Mutations in an antibody Fv directed at a Muribaculum intestinale acyltransferase

The site on this acyltransferase posed a mixed chemical problem. A short helical stretch interleaved methionine and tyrosine with positively charged lysines, and the neighboring loops added polar side chains and backbone groups. An antibody had to cover the greasy surfaces while finding partners for any polar groups it buried. All structures, and all judgments of whether binding rose, fell or held steady, were computed rather than measured.

Target sequence: MYKKYLFMKYAECGENLSIGQGANISIEKESSIKIGNNCDILGMLIAKCGSKITIGNYTTIRGNSVIGSAEGITIGNHVIISNNVHIYDNNNHPTPPMND

Starting Fv: VH: DVQLQESGPSLVKPSQTLSLTCSVTGDLSGQKIQSWIRKFPGNRLEYMGFVLNDGDTSYNPSLKSRISITRDTSKNQYYLDLNSVTTEDTATYYCANKALKYWGQGTLVTVSA VL: DIVLTQSPATLSVTPGNSVSLSCRASQSVSDDLHWYQQKSHESPRLLIKYADTLMSGIPSRFSGSGSGTDFTLSINSVETEDFGMYFCQQDDTLPITFGGGTKLEIK

Numbering is sequential along each chain. Antibody residues are labeled heavy or light, and all others belong to the target. Each variant was made from, and compared with, the best design up to that point, called the working design.

(1) Heavy A99Q lengthened a CDR-H3 alanine that had no persistent contact with the target. Relative to the working design, the mutation seemed in the model to leave complex formation unaffected, and it was not kept. The glutamine only grazed M8 and K9. Heavy K32 gained a salt bridge and heavy N53 a hydrogen bond, both to E15, without evident benefit.

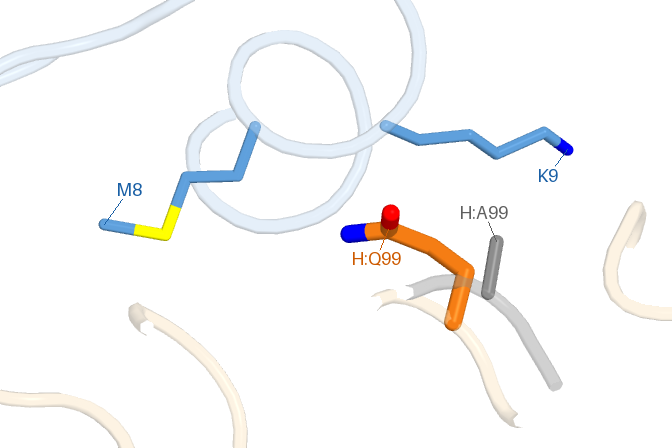
Heavy A99Q near target M8 and K9, with the old side chain in gray, the new one in orange and target residues in blue. Throughout, dashed lines are the polar contacts of just the one model drawn; the discussion ignores those that don't recur across predictions.

(2) Heavy S58A removed the hydroxyl from a CDR-H2 serine that brushed M1. The interaction was predicted to be essentially undisturbed, and the serine stayed. The variant could not be placed reliably on the target, so its contacts offered no explanation.

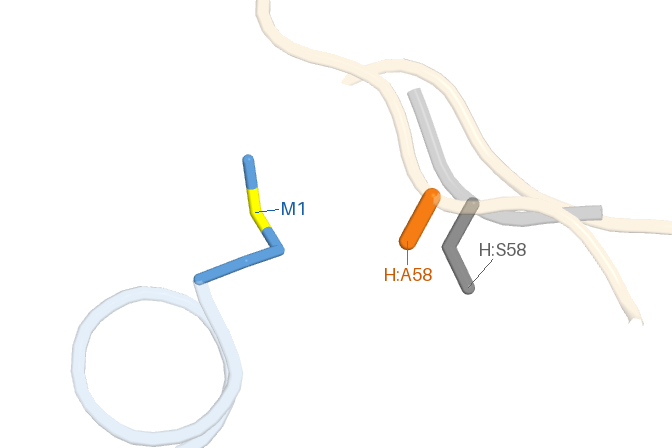
Heavy S58A near target M1.

(3) Heavy S58E put a longer, acidic side chain at the same position beside M1. This variant, too, was expected to bind about as well as the working design and was set aside. The glutamate found no lasting partner. Together with the alanine result, this suggested that the position contributed little.

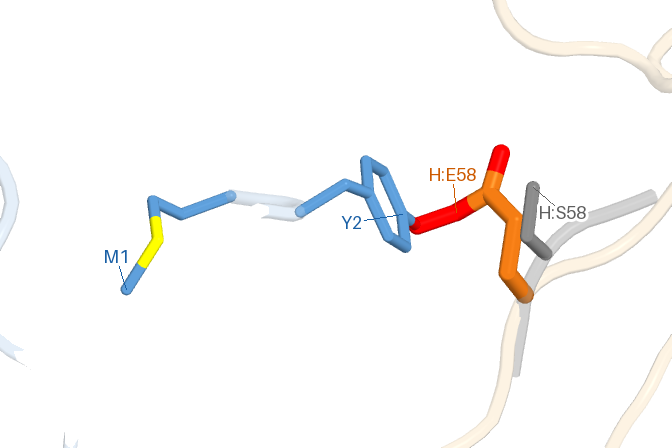
Heavy S58E with target M1 and Y2.

(4) Heavy K32S/L52E/D54Y/D56L altered CDR-H1 and CDR-H2 together. Heavy K32 had rested against M8, C13 and G14, heavy L52 against M1, K4 and M8, and heavy D56 against M1, while heavy D54 formed a salt bridge with K4. According to the prediction, the variant bound worse than the working design, and it was discarded. No dependable pose emerged. Placing a charge among the methionines and removing the partner of K4 were plausible costs, but neither was isolated.

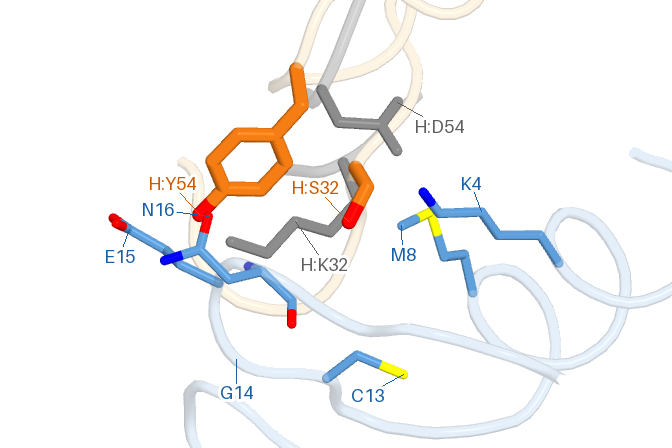
Heavy K32S and D54Y laid onto the earlier design's pose, with target K4, M8 and C13 through N16.

(5) Light Y50F removed the hydroxyl from a CDR-L2 ring lying against Y10. Relative to the working design, the mutation appeared to leave predicted complex formation unchanged, so tyrosine was retained. The phenylalanine contacted both K9 and Y10, suggesting that the ring sufficed here without its hydroxyl.

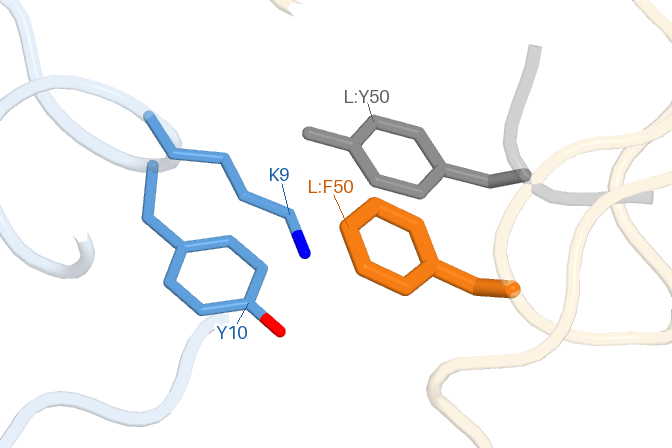
Light Y50F beside target K9 and Y10.

(6) Heavy L52P replaced the CDR-H2 leucine nestled among M1, K4 and M8. With this mutation the modelled interaction was undermined, and the leucine stayed. The binding pose became uncertain. Proline probably could not match leucine's reach across the methionines and the hydrocarbon stem of K4, and it may also have distorted the loop.

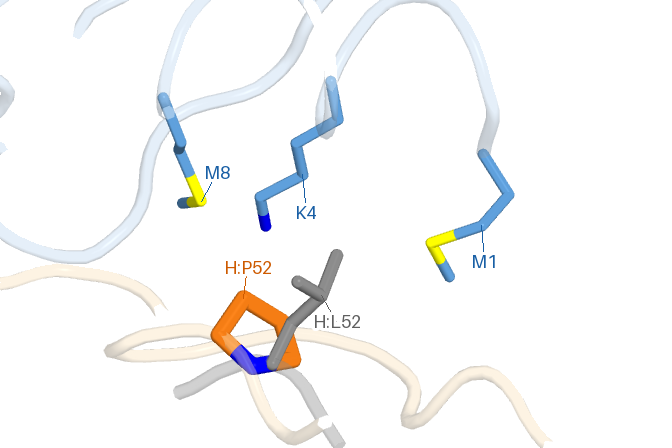
Heavy L52P among target M1, K4 and M8.

(7) Heavy N53D introduced a charge at a CDR-H2 position in slight contact with M8, G14 and E15. The variant was computed to bind about equally well and was not adopted. The aspartate sat near the like-charged E15, and light D91 lost its packing against Y5. A new salt bridge from heavy K32 to E15 may have offset these costs.

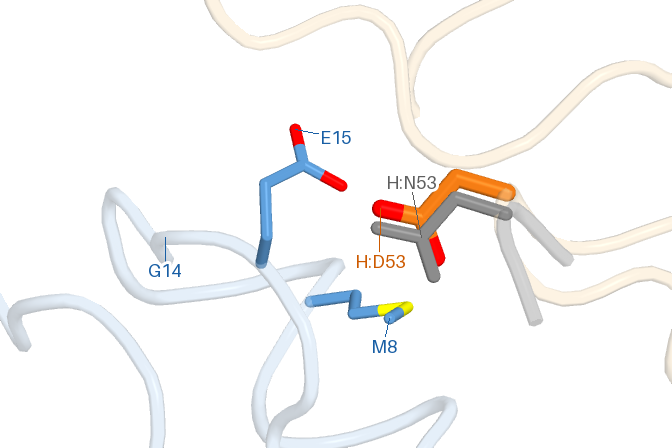
Heavy N53D near target M8, G14 and E15.

(8) Heavy K32Y/N53S/A99Q was combined with light D32N. Heavy K32 had contacted M8, C13 and G14, heavy N53 had skimmed M8, G14 and E15, and heavy A99 had no regular partner. Light D32, in CDR-L1, had a salt bridge to K9 and a hydrogen bond to Y10. According to the prediction, the variant bound better, and it became the working design. Heavy Q99 now lay against K9 and hydrogen-bonded to the backbone of M8 and K9, and light N32 hydrogen-bonded to K9 and Y10. Heavy Y32 and heavy S53 only grazed M8. Elsewhere, heavy D54 gained packing with K4 and light L94 with Y5, while light D91 lost its hydrogen bond and packing with Y5. The amide network around K9 may have helped, but no single mutation could be credited, and heavy A99Q alone had been neutral.

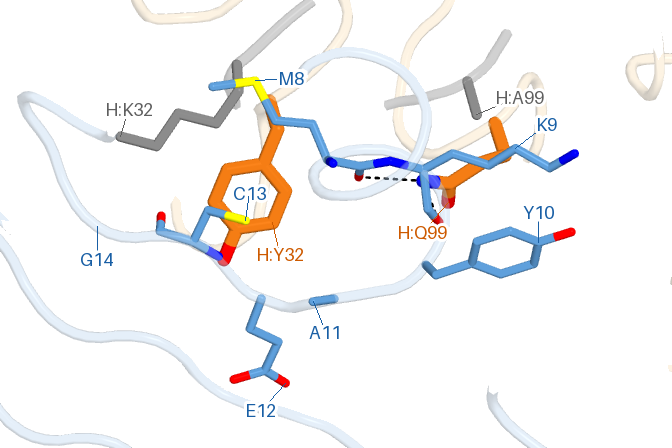
Heavy K32Y and A99Q with target residues M8 through G14.

(9) Light D92L exchanged a CDR-L3 aspartate, by then only marginally in contact with Y2 and K9, for a hydrophobic residue. Relative to the working design, the mutation was predicted to favor complex formation strongly, and it was carried forward. Light L92 hydrogen-bonded through its backbone to Y2, and light D91 traded a backbone hydrogen bond with K9 for one with Y5. Shedding a poorly paired charge may have let the loop settle against the helix, although the contacts did not fully explain so large a gain.

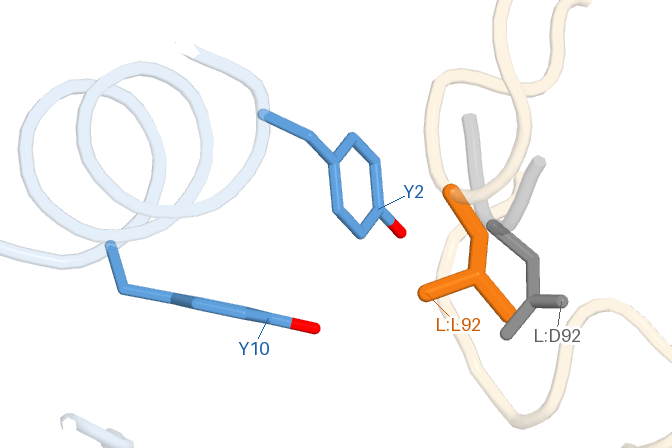
Light D92L near target Y2 and Y10.

(10) Heavy T57Y enlarged a CDR-H2 threonine at the fringe of M1. The computed interaction was undisturbed by the mutation, which was not retained. The tyrosine likewise made only glancing contact with M1, so its added bulk apparently found little to cover.

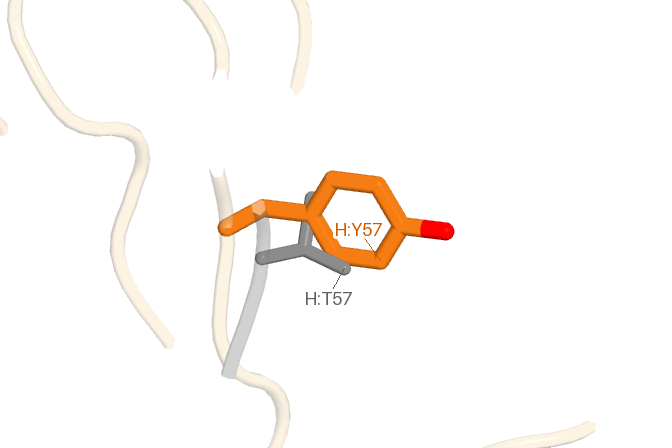
Heavy T57Y, with no target residue close enough to be drawn.

(11) Heavy G30L/F50V/D54H was combined with light L94Y. Heavy G30 had brushed C13 and G14, heavy F50 had covered M1 and Y5, heavy D54 had paired with K4, and light L94 had rested against Y2 and Y5. This variant was expected to bind far worse and was rejected. Its placement on the target was unreliable. Reshaping the hydrophobic surface around Y5 or losing the salt bridge could each have contributed, as could replacing a flexible glycine.

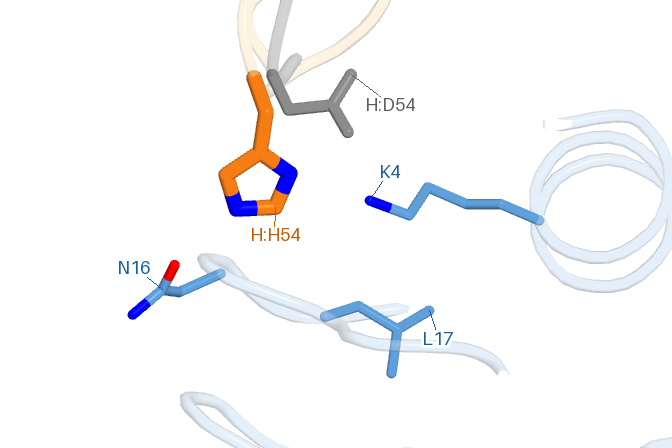
Heavy D54H laid onto the earlier design's pose, with target K4, N16 and L17.

(12) Light D52E/L92G/L94R/I96F changed CDR-L2 and CDR-L3. Light D52 had formed a salt bridge with K29, and light L92 a backbone hydrogen bond to Y2. Light L94 had contacted Y2 and Y5, and light I96 had contacted Y5. According to the prediction, the variant bound far worse than the working design, which remained in place. Light E52 no longer held K29, light G92 merely skimmed Y2, and light R94 kept only Y2, while light F96 still met Y5. Heavy F50 and heavy L52 lost M1, and heavy Q99 lost its bond to the M8 backbone. New packing against Y5 and K9 evidently did not compensate. The interface appeared to have shifted across both chains, with no one mutation identifiable as the cause.

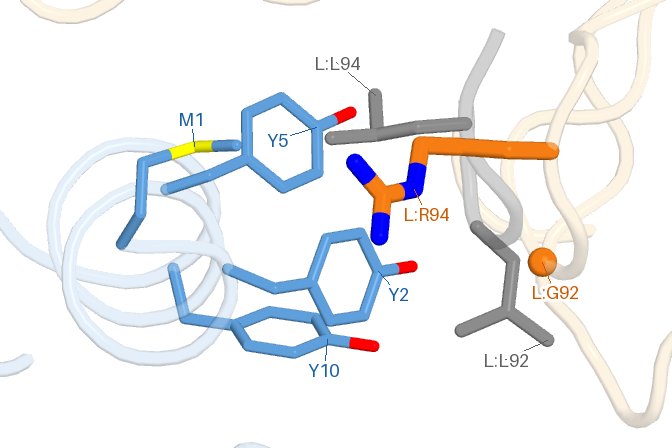
Light L94R and L92G with target M1, Y2, Y5 and Y10.

(13) Light N32L substituted a nonpolar side chain of similar size for the asparagine hydrogen-bonded to K9 and Y10. Relative to the working design, the mutation seemed in the model to disfavor complex formation strongly, and the asparagine stayed. The leucine made only faint contact with Y2, K9 and Y10. Light Y50 also lost its hydrogen bond to the K9 backbone, although heavy I33 gained contact with K9. The position probably needed a polar group, which both aspartate and asparagine had supplied.

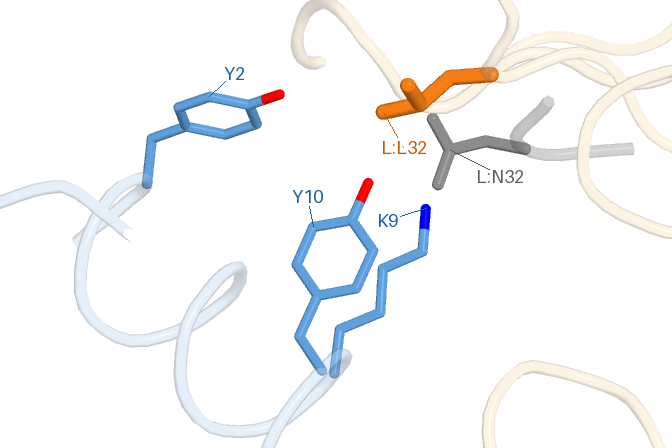
Light N32L near target Y2, K9 and Y10.

(14) Heavy S53Y placed an aromatic ring where serine had scarcely reached M8. With this mutation the predicted interaction was reinforced, and the variant became the working design. The tyrosine lay against K4, M8, N16 and L17 and hydrogen-bonded to the L17 backbone. It apparently spanned a gap between helix and loop that asparagine, aspartate and serine had been too short to fill.

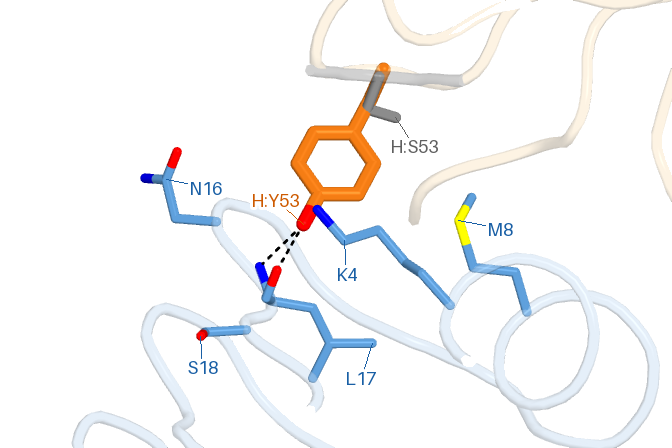
Heavy S53Y with target K4, M8, N16, L17 and S18.

(15) Heavy Q31Y replaced a CDR-H1 glutamine that rested against E15 and shared a backbone-to-backbone hydrogen bond with C13. The variant was computed to bind worse, so the glutamine was kept. The tyrosine preserved both contacts and added a hydrogen bond to E15, but heavy Y53 lost its contact with K4. The new ring may have disturbed the fit of heavy Y53, though the contacts explained the decline only in part.

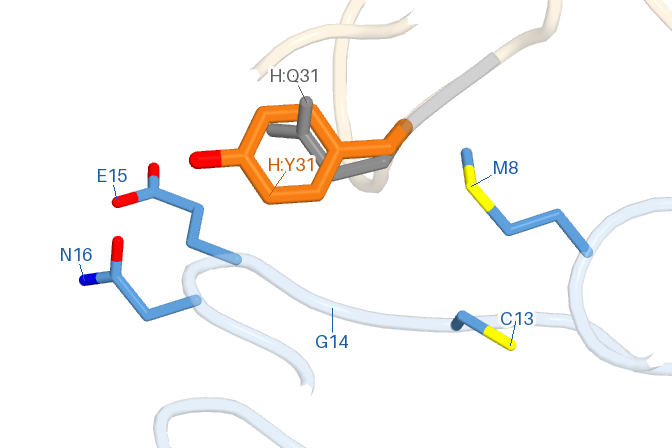
Heavy Q31Y with target M8 and C13 through N16.

The best design overall was variant 14, which differed from the start by heavy K32Y/N53Y/A99Q and light D32N/D92L. It was predicted to bind far better than the starting Fv, and its interface was modelled with confidence.

Final Fv: VH: DVQLQESGPSLVKPSQTLSLTCSVTGDLSGQYIQSWIRKFPGNRLEYMGFVLYDGDTSYNPSLKSRISITRDTSKNQYYLDLNSVTTEDTATYYCANKQLKYWGQGTLVTVSA VL: DIVLTQSPATLSVTPGNSVSLSCRASQSVSDNLHWYQQKSHESPRLLIKYADTLMSGIPSRFSGSGSGTDFTLSINSVETEDFGMYFCQQDLTLPITFGGGTKLEIK

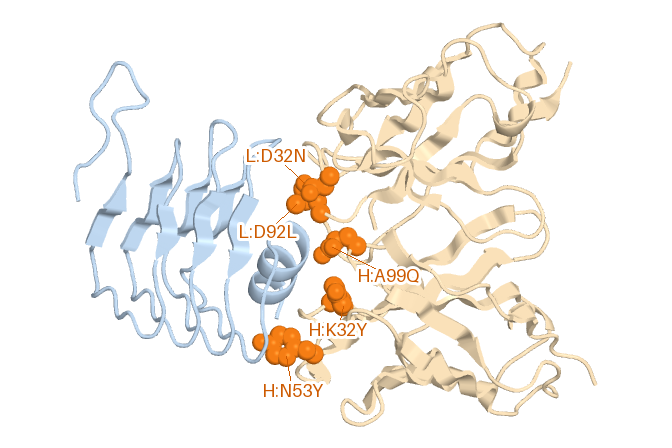
The final complex, with the target in pale blue, the Fv in pale orange and side chains that differ from the start as orange spheres.

The predictions favored a hydrophobic cover over M1, Y2, Y5 and M8, supplied by heavy I33, F50 and L52 and light L94 and I96. They also favored a tyrosine at heavy 53, reaching from the helix to the L17 backbone, and leucine over aspartate at light 92. Around K9 and Y10, the best model used hydrogen-bonding amides at light 32 and heavy 99, with an aromatic ring at light 50. Its acids each had a lysine partner: heavy D54 with K4, light D91 with K9 and light D52 with K29. Heavy Q31 held the adjoining loop at C13 and E15.

The predictions argued against leucine at light 32, proline at heavy 52 and tyrosine at heavy 31, and against combined mutations that disrupted hydrophobic contacts and salt bridges together. Changes at peripheral heavy 57 and 58 brought no predicted gain.